# Designing a minibinder for a YCII-related protein

The target is the YCII-related domain-containing protein from Smittium mucronatum.

Target sequence: MDQRKFLAYVQDFTDEDCVNRRLSARGQHITNNSVLKNEGKSLIMGGALTDKNETMRGSALVYYAKDRVEVLELMEKDIYVKARVWNMATAAVFDITNEFSLAN

Starting binder: MKIKIYYEDNYVIIIIKDGDLEFEITINLDNFKAGVVYFPLKIKYGDETYIIKVKLKSESPIDDKDSEPIIQAFMIVAADIILEFLEKLK

This is the structural model for those sequences.
């Protein structure tokens, strides 16, 4: 199996209208990502990110993908790119690895 | 479900309690800029304690001065790992 887990972290554009663009595109964003999650199996979960004042600032998503390039390709297809919500210049993609230990 | 967040020196400690389960996430704030983020996830279930060491590695570090969205992103990663762990217990 050549699929790995990745965290994608992306900030929204900072202009005053970005939140309106995000709210307008949100329904389609959720619908398309539900297909990606349930049918494509390439999205595990995600959520909106807020600052300490609860203002929307970006998104974090956990993808299954073969590499970072595929993660970026999945992100570029998101309606939030076309709607100019995500500032892709800010995108960071992290490999997620974990090790299990029993503490006694 | 109860969530408590503590700030101590350079660390953020997040404790999540739900019945017999307790999760503890410790995040080192100094690692935010490095693009290599390492945090232990402690899971208490009954008399058992489990530690999952989580490592996130990027070629592009997060350049965000606000820690709140970064902490939220780590909680999303933790939630995924916790759900996977719980499935294996069944």
């Amino acid at each position: 199996m050549d699929q790995r887990k990745f965290l994608a972290y992306v900030q929204d554009f900072t202009d005053e209208d970005c939140v309106n663009r995000r709210l307008s595109a949100r329904g389609q964003h959720i619908t398309n990502n539900s297909v990606l999650k349930n049918e494509g199996k390439s999205l595990i979960m995600g959520g909106a990110l807020t600052d300490k004042n609860e203002t929307m600032r970006g998104s974090a998503l956990v993808y299954y993908a073969k590499d970072r390039v595929e993660v970026l390709e999945l992100m570029e297809k998101d309606i939030y790119v076309k709607a100019r919500v995500w500032n892709m210049a800010t995108a960071a993609v992290f490999d997620i690895t974990n090790e299990f230990s029993l503490a006694n | 479900m109860k969530i408590k967040i503590y700030y101590e020196d350079n660390y953020v400690i997040i404790i999540i309690k739900d019945g017999d389960l307790e999760f503890e996430i410790t995040i080192n704030l100094d690692n935010f800029k490095a693009g290599v983020v390492y945090f232990p996830l402690k899971i208490k279930y009954g008399d058992e304690t489990y530690i999952i060491k989580v490592k996130l590695k990027s070629e592009s570090p997060i350049d965000d001065k606000d820690s709140e969205p970064i902490i939220q992103a780590f909680m999303i990663v933790a939630a995924d790992i916790i759900l996977e762990f719980l499935e294996k217990l069944k």

All structures and binding outcomes here are computer predictions, not measurements.

## Lys57Glu, Ser60Lys and Asp66Arg

On a binder strand, Lys57 hydrogen-bonds through its backbone to target Arg68 and Asp95. In the binder's following loop, Ser60 grazes target Ala92, and Asp66 forms a salt bridge with target Arg57.

Predicted affinity is higher, making this mutant the best design so far. Glu57 keeps the backbone bonds, and Lys60 hydrogen-bonds to the backbone of target Ala89 and Ala91. However, Arg66 puts a like charge beside target Arg57, which also loses its bridge to binder Asp64. These mixed changes leave the source of the gain unclear.

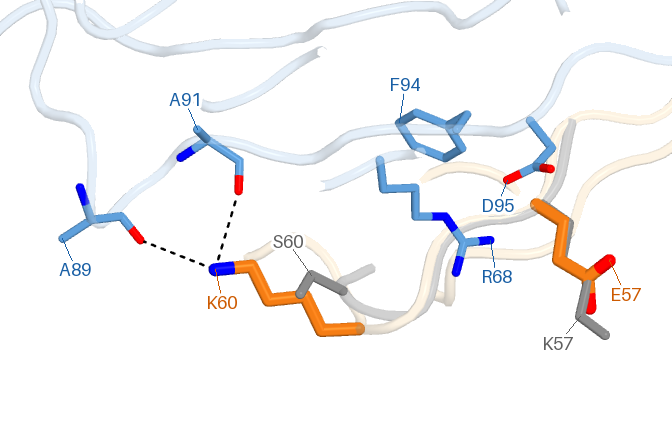
Lys57Glu and Ser60Lys, with old side chains gray, new ones orange, and target Arg68, Ala89, Ala91 and Asp95 blue. These views use one predicted model apiece and draw its polar contacts as dashes; some don't hold up in repeat predictions, and the text doesn't count them.

## Glu57Met, Glu59Ala and Glu68Ile

Binder Glu57 makes backbone bonds, loop residue Glu59 pairs with target Arg68, and Glu68, in the binder's second helix, rests against target Asp51 and Lys52.

The combination is predicted to be very harmful and is dropped. The backbone bonds survive, but Ala59 and Ile68 hardly reach the target, and binder Phe32 and Ile62 lose contact with target Tyr9. This broad loosening may be responsible.

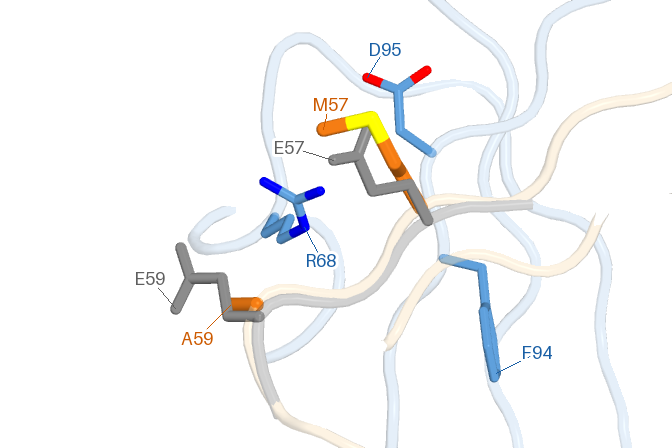
Glu57Met and Glu59Ala beside target Arg68, Phe94 and Asp95.

## Lys53Gln, Glu59Ser and Glu84Leu

Binder Lys53 pairs its strand backbone with target Glu99. Glu59 and the helix's Glu84 form salt bridges with target Arg68 and Lys5, respectively.

This mutant has lower predicted affinity and is set aside. The strand pairing holds, but both bridges disappear. Leucine's poor match to target Lys5 could contribute, though no mutation is isolated.

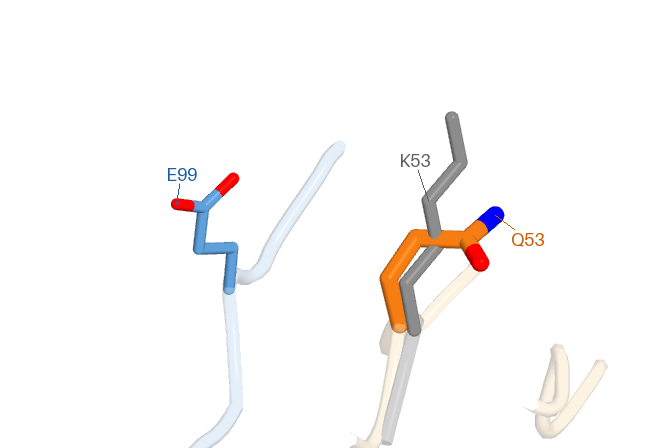
Lys53Gln opposite target Glu99.

## Leu56Lys, Glu59Gln and Gln72Lys

On the binder strand, Leu56 nestles against target Phe94 and Ile96. Glu59 pairs with target Arg68, while the helix's Gln72 touches target Leu49 and hydrogen-bonds to Thr50.

Predicted affinity is far lower, and the mutant is discarded. It cannot be placed reliably on the target, so its contacts are unknown. Putting a charge into the hydrophobic site at position 56 is one plausible cause.

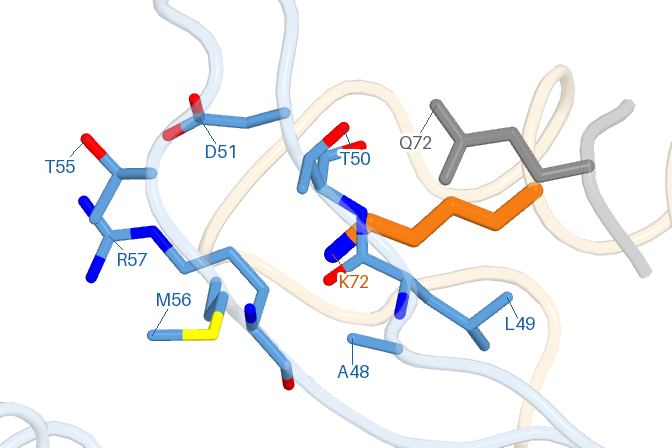
Gln72Lys laid onto the earlier design's pose, near target Leu49, Thr50 and Arg57.

## Thr49Lys

Thr49, on the binder strand, shares a backbone hydrogen bond with target Ala103. Lysine is predicted to be harmless, but brings no gain and is not kept. The bond persists, presumably because it needs no particular side chain.

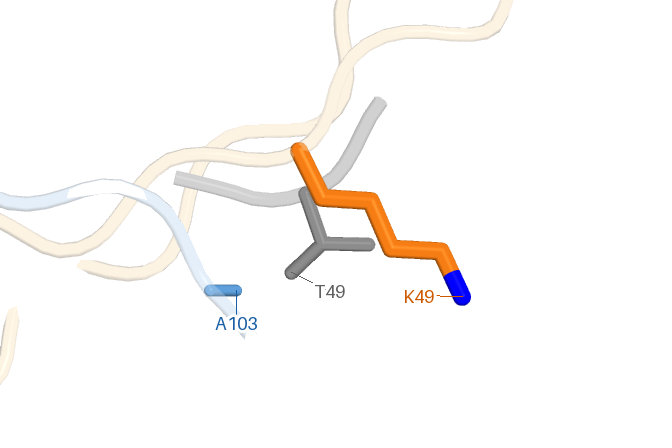
Thr49Lys next to target Ala103.

## Glu59Asn

This mutation alone replaces the binder loop glutamate that forms a salt bridge with target Arg68. Predicted affinity stays about the same, and glutamate is retained. Asn59 only brushes target Arg68 and Val93, which suggests the bridge is dispensable and the earlier losses involving position 59 owe more to the accompanying mutations.

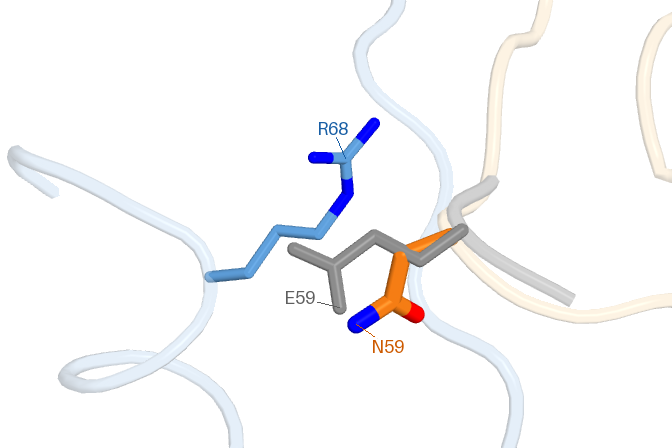
Glu59Asn beside target Arg68.

## Glu57Leu, Ala73Glu and Ala79Ile

Binder Glu57 bonds through its backbone to target Arg68 and Asp95. In the helix, Ala73 sits against target Tyr9, and Ala79 just reaches target Met45.

Together, the mutations are predicted to be very harmful, and none is kept. No dependable bound structure emerges. Glutamate may be too large and charged for the space beside target Tyr9, but the other two could share the blame.

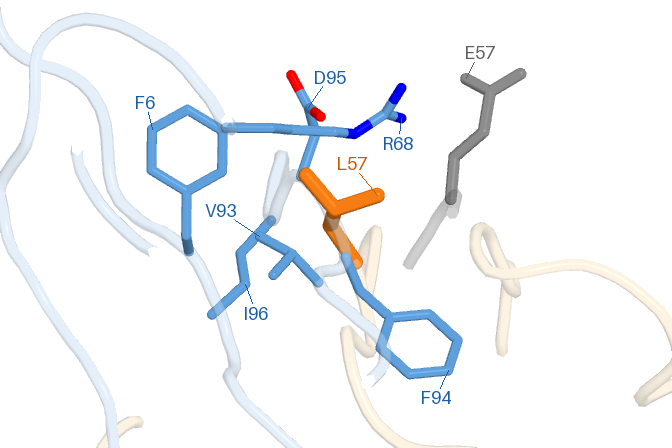
Glu57Leu overlaid on the earlier design's pose, with target Arg68, Phe94 and Asp95.

## Lys88Met

Near the end of the binder helix, Lys88 makes glancing contact with target Phe100. Methionine leaves predicted affinity essentially unchanged and is not adopted. It finds no consistent partner, so this position seems peripheral.

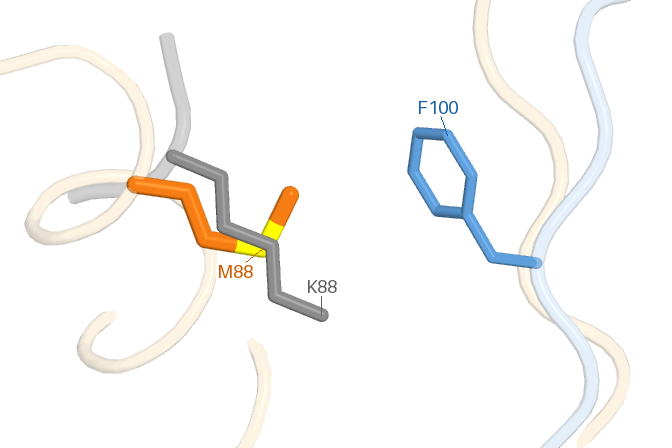
Lys88Met near target Phe100.

## Phe85Tyr

Phe85, in the binder helix, also meets target Phe100. The swap is predicted to be harmless, though phenylalanine stays. Tyrosine keeps the contact, apparently because its ring does the same job and the added hydroxyl is tolerated.

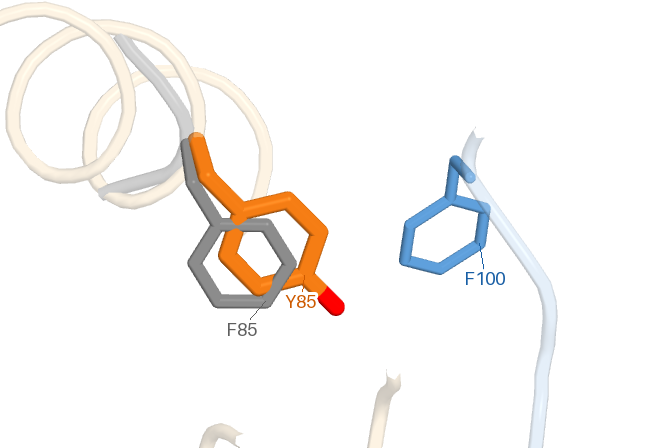
Phe85Tyr against target Phe100.

## Lys60Gln

From the binder loop, Lys60 hydrogen-bonds to the backbone of target Ala89 and Ala91. Predicted affinity hardly moves, and lysine remains. Gln60 makes no lasting target contact, so those bonds are probably not the main source of the first mutant's gain.

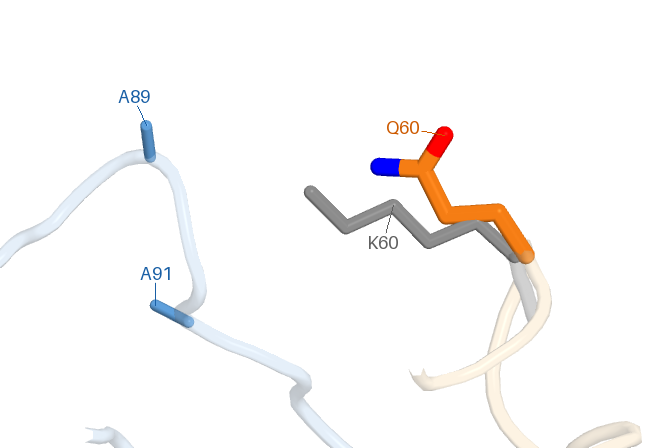
Lys60Gln with target Ala89 and Ala91.

## Val54Thr, Ala73Val and Asp80Tyr

Val54, on the binder strand, skims target Ile96, Thr97 and Asn98. In the helix, Ala73 meets target Tyr9, while Asp80 bridges to target Lys5 and touches Met45.

Predicted affinity is much lower, so the best design so far stands. Thr54 hydrogen-bonds to target Asn98, Val73 adds target Leu7 and Leu49, and Tyr80 spreads across target Lys5, Ile44, Met45, Val62 and Ile96. Yet binder Phe32 loses target Tyr9, and binder Val77 loses target Ile96. The bulkier side chains may gain their contacts by displacing more useful ones.

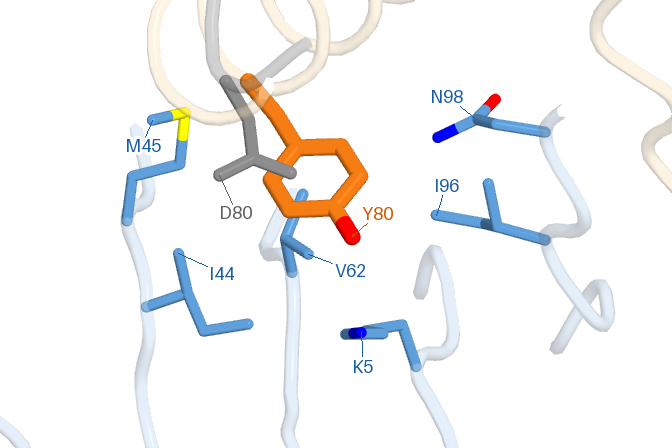
Asp80Tyr among target Lys5, Ile44, Met45, Val62 and Ile96.

## Ser58Arg

Ser58 begins the binder loop and lies against target Phe94. Arginine is predicted to be harmful and is left out. It still touches Phe94, so the contacts do not explain the loss.

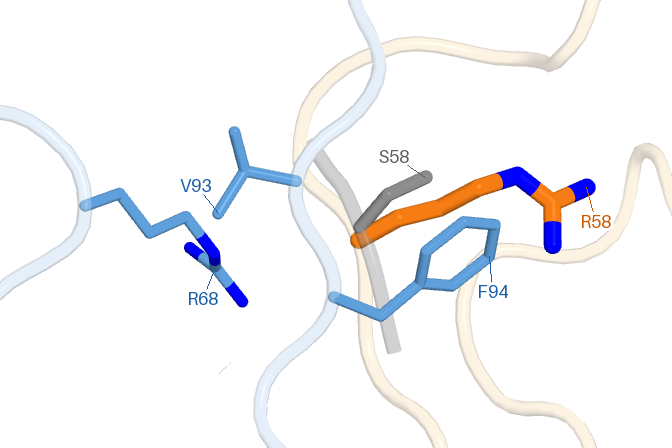
Ser58Arg near target Arg68, Val93 and Phe94.

## Leu56Asn

Here binder Leu56, which contacts target Phe94 and Ile96, becomes a polar residue of similar shape.

The mutant's predicted affinity is far lower, and leucine stays. Asn56 keeps Phe94 but loses Ile96. Binder Glu57 also ends up near the like charge of target Asp95, and binder Phe32 leaves target Tyr9. This strand position appears to need a hydrophobic side chain, consistent with the earlier mutant containing Leu56Lys.

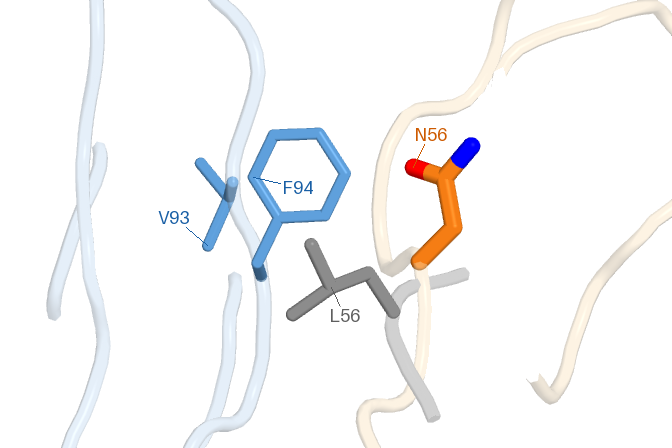
Leu56Asn beside target Val93 and Phe94, with the old binder laid onto the new pose.

## Asp80Lys

This mutation reverses the charge of binder Asp80, which pairs with target Lys5 and touches Met45.

It is predicted to be very harmful and is rejected. Lys80 contacts target Ile44 and Met45, the bridge is gone, and binder Phe32 loses target Tyr9 and Phe94. A long, positive side chain probably fits poorly between hydrophobic residues and another lysine.

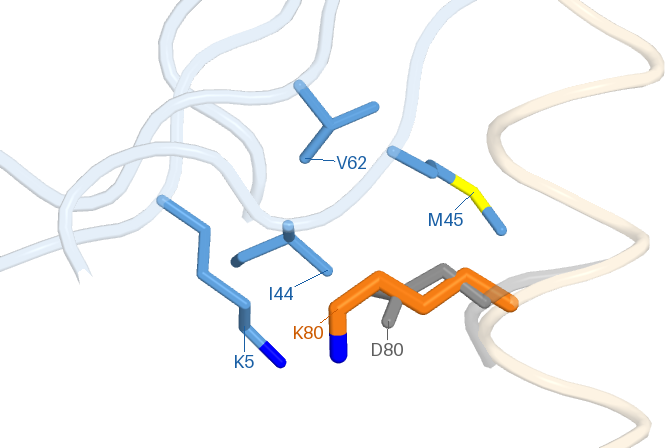
Asp80Lys with target Lys5, Ile44, Met45 and Val62.

## Pro69Phe

Early in the binder helix, Pro69 rests on target Leu49 and Thr50. With phenylalanine, predicted affinity is lower, so proline is kept. The ring additionally reaches target Tyr9, Asp51 and Arg57, but binder Phe32 again loses target Tyr9 and Phe94. The extra bulk may unsettle the neighboring fit.

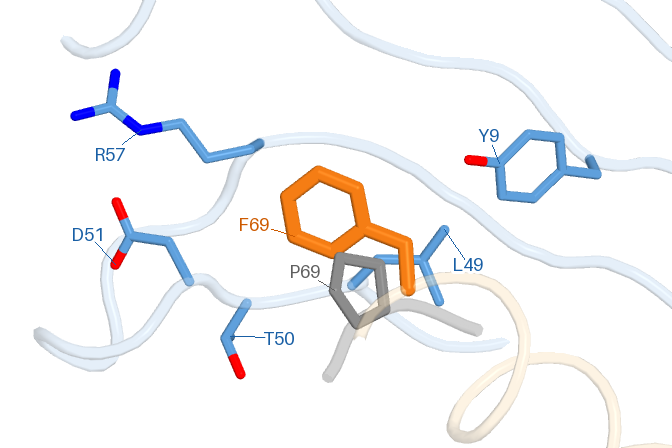
Pro69Phe amid target Tyr9, Leu49, Thr50, Asp51 and Arg57.

## Glu48Asp, Glu68Trp and Pro69Ala

On the binder strand, Glu48 grazes target Leu102. In the helix, Glu68 meets target Asp51 and Lys52, and Pro69 meets target Leu49 and Thr50.

Predicted affinity falls sharply, and all three are dropped. Asp48 gains a hydrogen bond to target Asn104, and Trp68 keeps the same partners, but Ala69 loses target Thr50. In the binder loop, Lys60 loses its bonds and Ile62 leaves target Tyr9. The loop may have shifted, though which mutation is responsible is unclear.

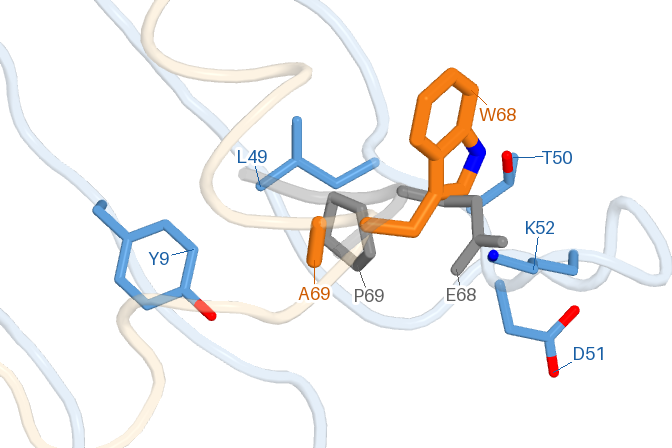
Glu68Trp and Pro69Ala near target Leu49, Thr50, Asp51 and Lys52.

## Ile70Phe

Ile70, in the binder helix, presses against target Tyr9. Phenylalanine is predicted to be very harmful and is not carried forward. It touches both target Tyr9 and Phe94, exactly the partners that binder Phe32 loses, suggesting that the two binder rings compete for space.

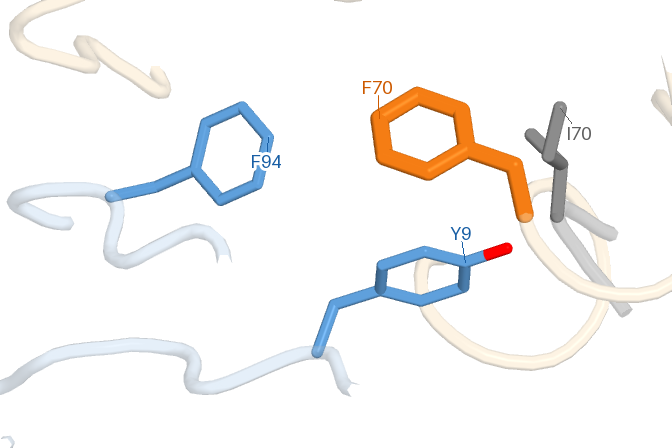
Ile70Phe beside target Tyr9 and Phe94.

## Asp80Ala

Binder Asp80, with its bridge to target Lys5 and contact with Met45, is trimmed to alanine.

The mutation is predicted to be helpful, and this becomes the best design so far. Ala80 gives up the bridge and tucks against target Ile44 and Val62. Binder Ile76 now reaches target Gly46 and Gly47, and binder Ala79 settles on target Met45. A small, nonpolar residue probably lets the helix sit closer, which would also fit the losses with lysine and the tyrosine-containing mutant.

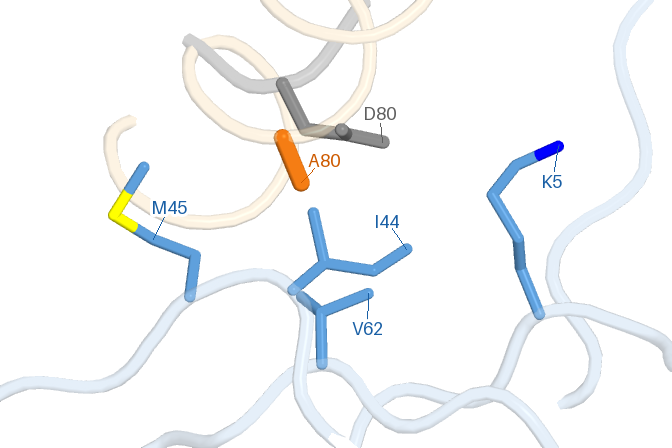
Asp80Ala facing target Lys5, Ile44, Met45 and Val62.

## The overall best design

The best design carries Lys57Glu, Ser60Lys, Asp66Arg and Asp80Ala. Its predicted affinity is far higher than the starting binder's, and its interface is modelled with confidence.

Final binder: MKIKIYYEDNYVIIIIKDGDLEFEITINLDNFKAGVVYFPLKIKYGDETYIIKVKLESEKPIDDKRSEPIIQAFMIVAAAIILEFLEKLK

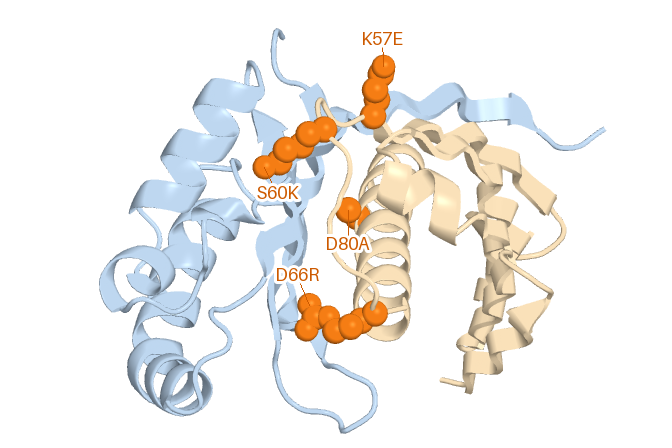
The final complex, with the target pale blue, the binder pale orange and the mutated side chains as orange spheres.

## What this target wants from a binder

The predictions favor a binder strand, spanning positions 49 to 57, that pairs its backbone with the target between Asp95 and Ala103. Position 56 should be hydrophobic, like leucine, to cover target Phe94 and Ile96.

They also favor a close-fitting helix, with compact Pro69, aliphatic Ile70 and probably a small residue at 73, leaving room for binder Phe32 on target Tyr9 and Phe94. At position 80, alanine is preferred even over a salt bridge, and either phenylalanine or tyrosine serves at 85. Binder Gln72 and Glu84 supply polar contacts to target Thr50 and Lys5, though neither is tested alone. Positions 49, 59, 60 and 88 tolerate the single mutations tried.

On these predictions, avoid polar residues at 56, arginine at 58, lysine at 80 and large rings at 69 or 70. A bigger side chain can touch more of the target and still lower predicted affinity.